Client: Which surface does this antibody Fv cover on the target, an AraC-type arabinose-binding/dimerisation domain-containing protein?

Target: MPRLIASPTVVQAAGNKPKRIEEFVGRVNTQTEGVSVARMKSPPGWIEPGQRPDFEEITVVLQGTVRVHHEAGVLEVPAGQAVITAPGEWVKYETPDGAEYIAICLPAFSPDTVHRDETP

Starting design: VH: EVQLVESGGGVVQPGGSLRLSCVASGFTISGYIMNWVRQAPGKGLEWVAFVTTSHGIAYYAESVRGRFTISRDDSKNTVFLQMDSLRPEDTAIYYCAKDSYRGGNYDSYDYFDHWGQGTLVTVSS VL: QSALTQPASVSGSPGQSITISCTGTTSDIELYNFVSWYQQHPGKAPKAIIFDVSKRPSGISNRFSGSKFGNTASLTISGLQAEDEADYYCAAAEVWGGLLFGGGTKVTVL

Here is the predicted structure of the unmutated complex.
Amino acid sequence: MPRLIASPTVVQAAGNKPKRIEEFVGRVNTQTEGVSVARMKSPPGWIEPGQRPDFEEITVVLQGTVRVHHEAGVLEVPAGQAVITAPGEWVKYETPDGAEYIAICLPAFSPDTVHRDETP
Amino acid sequence: EVQLVESGGGVVQPGGSLRLSCVASGFTISGYIMNWVRQAPGKGLEWVAFVTTSHGIAYYAESVRGRFTISRDDSKNTVFLQMDSLRPEDTAIYYCAKDSYRGGNYDSYDYFDHWGQGTLVTVSS
Amino acid sequence: QSALTQPASVSGSPGQSITISCTGTTSDIELYNFVSWYQQHPGKAPKAIIFDVSKRPSGISNRFSGSKFGNTASLTISGLQAEDEADYYCAAAEVWGGLLFGGGTKVTVL
């Protein structure tokens, strides 16, 4: 039987500016471990620490642009495009002009598996 | 030394226009979000507008939307505020302020780390 | 969203501690750690004294400290000195609108 997710849970975001994270499926809202699905509303000038997650992440950009730093350079992901990052890959996300996007993590996002760089 | 110097303030009648400038020195504004904040006489601070770094996207407070235009010229290290259809409630000292965010650098923080000394705009008949 | 709420004035004697409150909504204060505080002496530009709720920019005395509980952020000035007499503004980051400022608090040193 299909299961309605009536509302997301708003969860705390990392980074330098308020970013709204609405988790529809994942460890918090649905106690799901295999995948998480969240809608991100990220302000202009948002950036978070680099990370080397244990999970795969798929980012689908709905509005604005997500900038992805990686060991070989920088990737700009505009609205209508998406990016896949592999487990163990170092990445650092920012949204210089702001963005709205969907983040999907496999397995589900966890603070214990994201492995963010230490902050000063 | 980081400095922001505003100019272009003055006295105008309601319905008039002014163009403010903010010239930066000690850093290049490319890579930073730049802001205007105003303070009416004897009143508190009110954020007015900012312009982003990458595509120069402008954001405005509702009180000025449609009347003010923020812009930047990174080659002149300068931010502008074009103020049209001025009203008496726009009377204020206008400050230019630098966001701490620098593209690519996570140790950026979310506050205005440098401010100019302001330029006075007076709108009176 | 209206301005953050601060008391209009707070006073204290030299050497005492004072606290300035800054109350907002869940989305202004409680959910996020992006509260900053600005000191403004008469006729001068504002100067950042606290960011990220409790961190101090370089050169700011450790007599200034910040905290939050629920929807209220607080600035505490310990060891109050005459030069602390100024206006103090809290600000919270907004997701599409820059900083939302409080109405300001005038600190008087008796």

Consultant: It covers a patch of loops and strands. VH meets the target's P44, I47, E94 and D97, VL meets P18, and both reach K17. Numbering is sequential along each chain, not by an antibody scheme. All structures and outcomes here are model predictions, with nothing measured.

Client: What happens with G to Y at position 103 and Y to G at position 109, both in VH?

Consultant: Predicted affinity increases. In CDR-H3, G103 only grazes the target's E94, whereas tyrosine lies against G45 and P96 and hydrogen-bonds to the P96 backbone. VH Y109 gives up just a faint touch on N16. The added packing plausibly outweighs some lost hydrogen bonds nearby, though neither substitution is isolated. This becomes the parent sequence, the best so far, on which the next design is built.

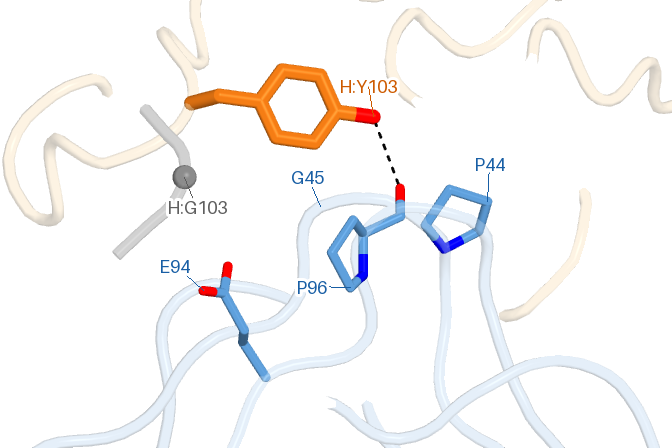
VH G to Y at position 103, near target G45, E94 and P96, with the old side chain gray, the new orange and target residues blue. Dashes in these pictures mark polar contacts in a single prediction; the text follows the consensus of the predictions, so the two can differ.

Client: And V to I at position 95 of VL?

Consultant: It ranks far worse and is dropped. This CDR-L3 valine rests against the target's K41, S42 and P43. Isoleucine meets P18 and R20 instead, and VL W96 loses its hydrogen bond to the S42 backbone. Even an extra methylene may be too much here.

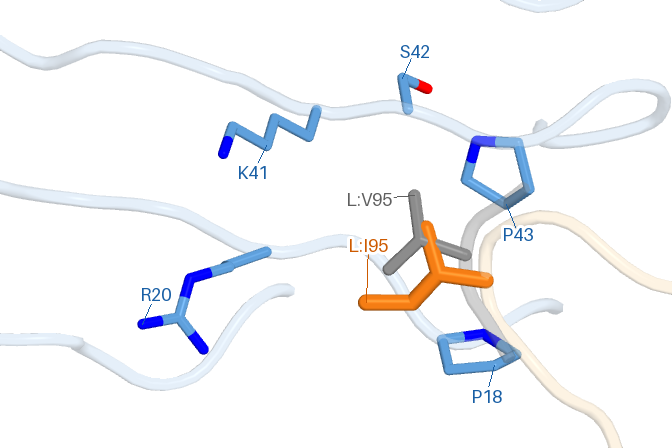
VL V to I at position 95, with target P18, R20, K41, S42 and P43.

Client: How about Y to R at position 106 of VH, with E to D at position 94 of VL?

Consultant: The pair is predicted to be strongly deleterious, so the parent sequence stays. VH Y106 lies against the target's I47 and P120 and hydrogen-bonds to K92, while VL E94 brushes P18 and P43. The variant cannot be placed with confidence, so its contacts offer no explanation.

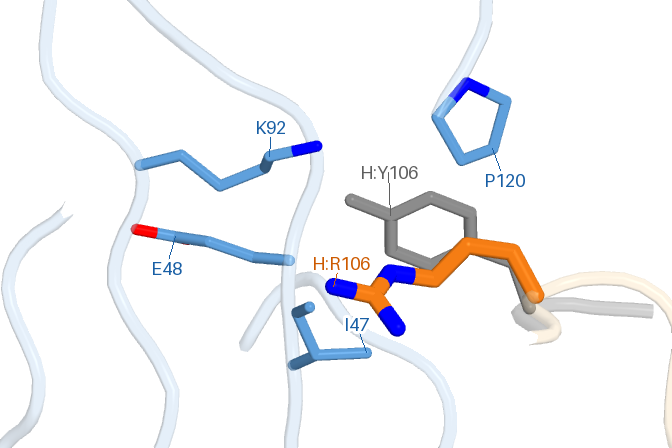
VH Y to R at position 106, laid onto the earlier design's pose, with target I47, E48, K92 and P120.

Client: What about D to K at position 110 of VH, with Y to H at position 32 of VL?

Consultant: Predicted affinity decreases sharply, and neither is kept. VH D110 forms a salt bridge with the target's K17; lysine still touches K17 but brings like charges together. In CDR-L1, histidine retains the tyrosine's contact with P18 but loses its packing and backbone hydrogen bond at K19. Either change could be responsible.

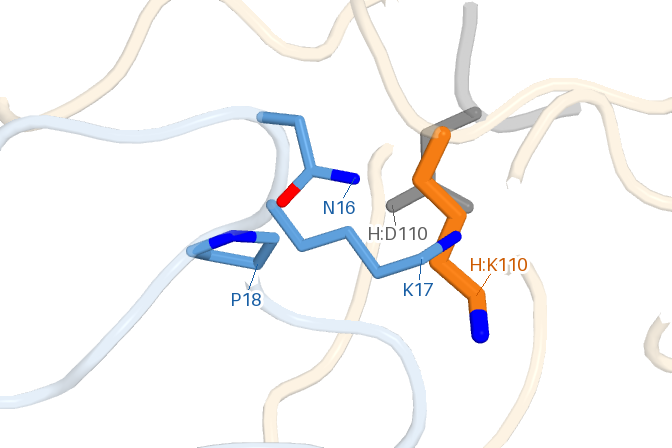
VH D to K at position 110, with target N16, K17 and P18.

Client: Suppose VH takes H to R at position 55, R to Q at position 102 and Y to S at position 103?

Consultant: That is predicted to be neutral, and the parent sequence stands. The pose shifts, with VH R55 touching the target's D97 without the histidine's hydrogen bonds. Serine trades the tyrosine's G45 and P96 contacts for hydrogen bonds to R67 and E94. Neither residue at VH 102 has a lasting contact. Gains and losses may cancel.

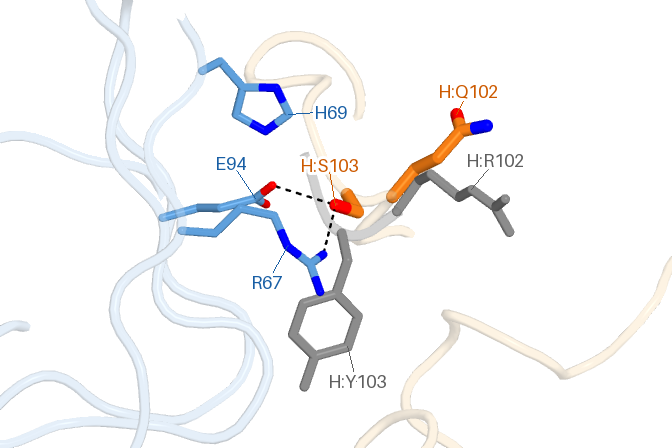
VH Y to S at position 103 and R to Q at position 102, with the old binder laid onto the new pose, near target R67, H69 and E94.

Client: And Y to R at position 59 of VH, with Y to L at position 32 of VL?

Consultant: This design ranks worse and is set aside. VH Y59, in CDR-H2, rests on the target's P44 and hydrogen-bonds to the D97 backbone, while VL Y32 covers P18 and K19. Neither replacement holds a contact. Aromatic rings sit well against proline, which may explain the loss, but the two effects cannot be separated.

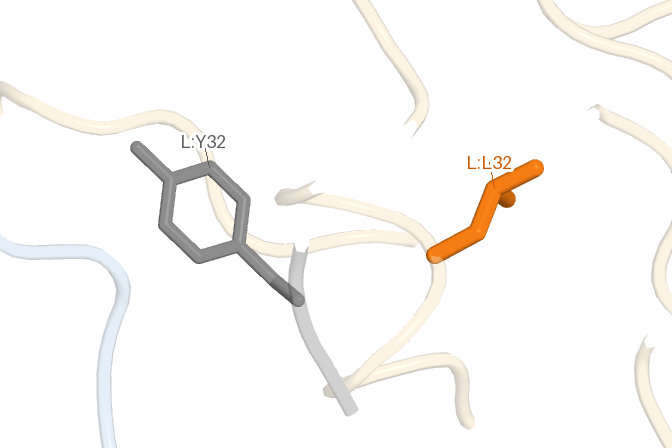
VL Y to L at position 32, with the old binder laid onto the new pose and no target residue close enough to draw.

Client: What does D to A at position 110 of VH do?

Consultant: It is predicted to be beneficial and joins the parent sequence. The salt bridge to the target's K17 disappears, and alanine only skims N16 and K17. Meanwhile, VH Y101 regains packing on I47 and a hydrogen bond to E94. A small, uncharged residue may let the loop settle better, and the salt bridge appears dispensable.

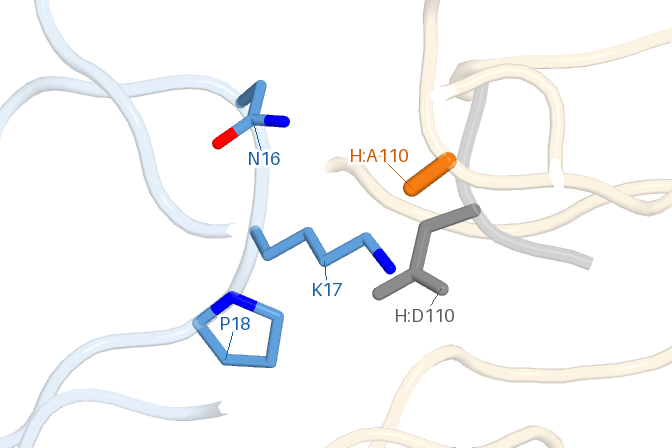
VH D to A at position 110, with target N16, K17 and P18.

Client: Next door in VH, what about G to H at position 109?

Consultant: Predicted affinity is about unchanged, so glycine stays. Glycine grazes the target's N16, and histidine grazes N16 and K17. VH S108 gains a hydrogen bond to N16 without evident benefit, suggesting a tolerant edge of the interface.

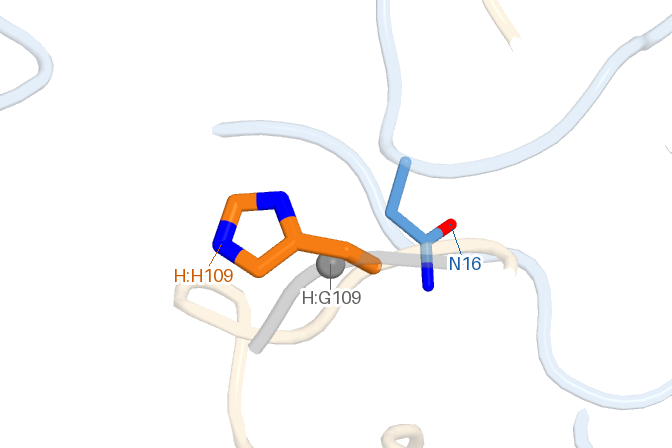
VH G to H at position 109, beside target N16.

Client: How do Y to L at position 103 of VH and I to P at position 29 of VL fare?

Consultant: Together they rank better, and both are carried forward. Leucine keeps the tyrosine's current contacts with the target's R67 and P96 but leaves E94, and VH S54 now reaches P96. VL 29 has no stable target contact either way. Leucine may suit the nonpolar proline ring, or the new VL proline may stiffen CDR-L1; the credit is unresolved.

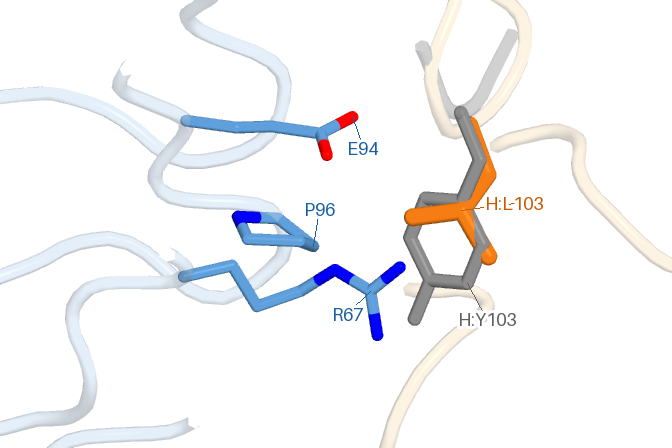
VH Y to L at position 103, with target R67, E94 and P96.

Client: And G to I at position 104 of VH?

Consultant: Predicted affinity decreases steeply, so the parent sequence keeps glycine. Its backbone hydrogen-bonds to the target's K92 and E94, whereas isoleucine makes no persistent contact. A branched side chain probably prevents that close approach or the backbone shape it requires.

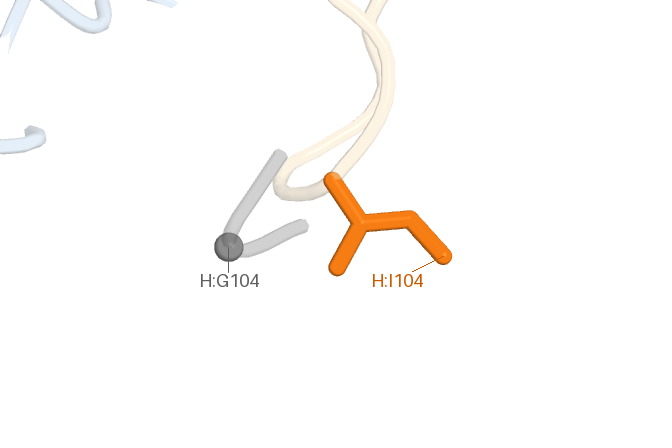
VH G to I at position 104, with the old binder laid onto the new pose and no target residue near enough to show.

Client: What follows from F to L at position 50, N to R at position 105 and Y to V at position 106, all in VH?

Consultant: The combination is predicted to be beneficial and becomes the parent sequence. Leucine, like phenylalanine, sits on the target's P44, and residue 105 just brushes I47 either way. Valine keeps only I47 from the tyrosine's broad footprint, which includes G15, N16, E48 and P49. The interface shrinks, so the contacts do not readily explain the gain.

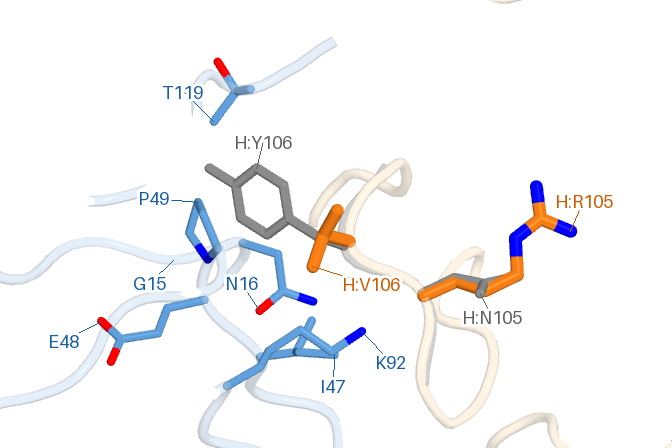
VH Y to V at position 106 and N to R at position 105, with target G15, N16, I47, E48, P49, K92 and T119.

Client: What about H to R at position 55 of VH, by itself?

Consultant: It ranks about the same, and histidine remains. Arginine preserves the packing and backbone hydrogen bond with the target's D97 but loses the side-chain hydrogen bond. Its positive charge yields no salt bridge, so the shared contacts may matter more.

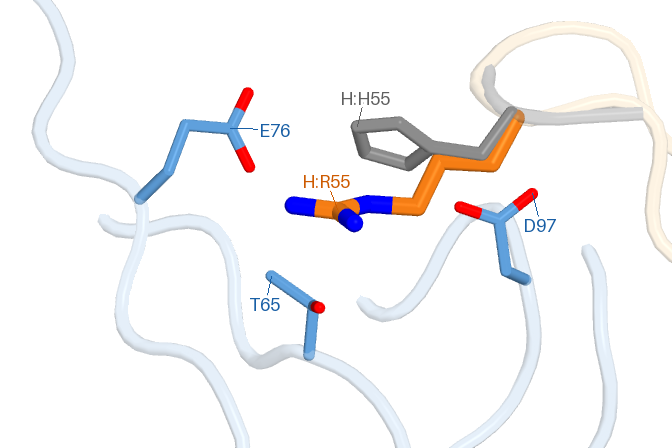
VH H to R at position 55, with target T65, E76 and D97.

Client: And the reversal, R to N at position 105 of VH?

Consultant: That is predicted to be neutral, leaving arginine in place. Both residues hardly meet the target's I47. The earlier gain therefore probably comes from VH L50, V106 or both.

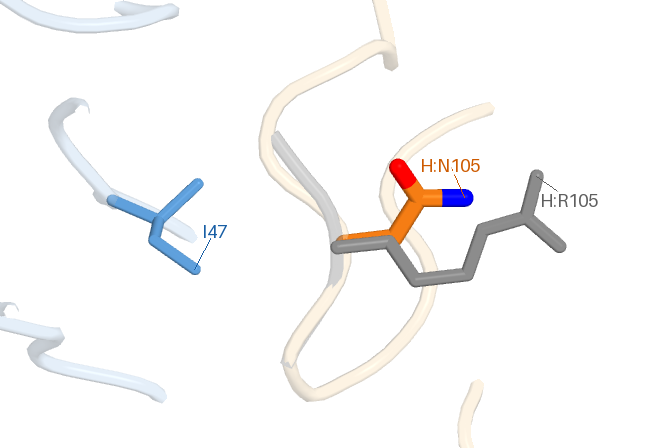
VH R to N at position 105, beside target I47.

Client: What does Y to M at position 101 of VH do?

Consultant: It ranks much worse and is not kept. Tyrosine lies on the target's G45 and I47 and hydrogen-bonds to E94. Methionine, lacking ring and hydroxyl, meets N16 instead, and VH G104 loses its backbone bonds to K92 and E94. The tyrosine seems to hold this stretch of CDR-H3 in position.

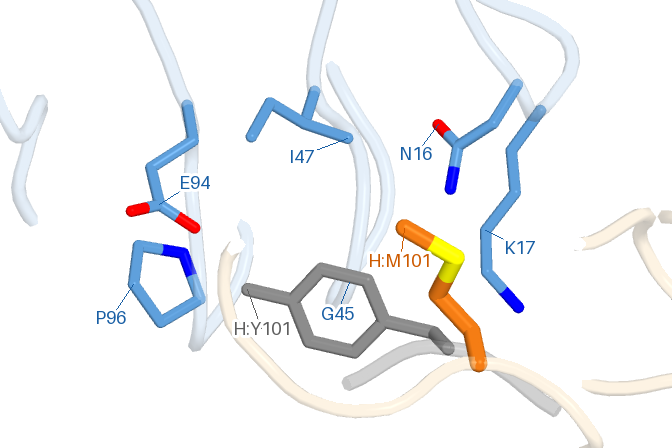
VH Y to M at position 101, with target N16, K17, G45, I47, E94 and P96.

Client: Which design is best overall, and what does this target want?

Consultant: The best carries VH L50, L103, R105, V106, G109 and A110, plus VL P29. It ranks far better than the start, with a confidently predicted interface.

Final design: VH: EVQLVESGGGVVQPGGSLRLSCVASGFTISGYIMNWVRQAPGKGLEWVALVTTSHGIAYYAESVRGRFTISRDDSKNTVFLQMDSLRPEDTAIYYCAKDSYRLGRVDSGAYFDHWGQGTLVTVSS VL: QSALTQPASVSGSPGQSITISCTGTTSDPELYNFVSWYQQHPGKAPKAIIFDVSKRPSGISNRFSGSKFGNTASLTISGLQAEDEADYYCAAAEVWGGLLFGGGTKVTVL

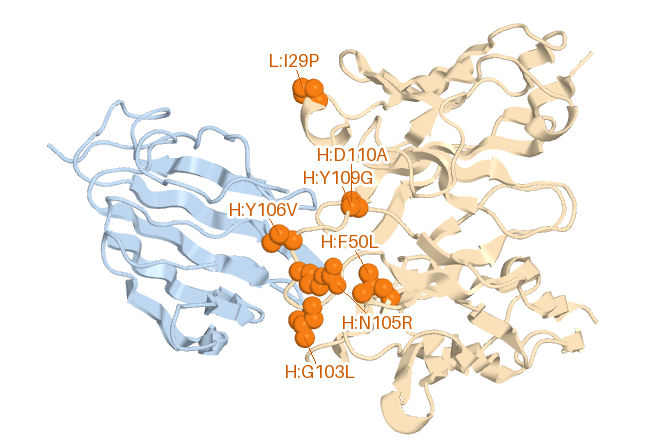
The whole final complex, with the target pale blue, the binder pale orange and side chains that differ from the start as orange spheres.

The predictions favor tyrosine at VH 101 against the target's G45, I47 and E94, and glycine at VH 104 for backbone bonds to K92 and E94. They favor compact valine at VL 95 and small, uncharged alanine at VH 110, while VH D99 still pairs with K17.

Less well isolated is a preference for nonpolar contacts: VH L50 and Y59 on P44, L103 on P96, and V106 on I47. VH T52 and H55 hydrogen-bond to D97, and VL F34 covers N16 to P18. VH 55, 105 and 109 tolerate the alternatives tried.

The predictions argue against added bulk at VH 104 or VL 95 and against losing the tyrosine at VH 101. More tentatively, since these come from paired substitutions, they disfavor positive charge at VH 59, 106 or 110 and replacing VL Y32.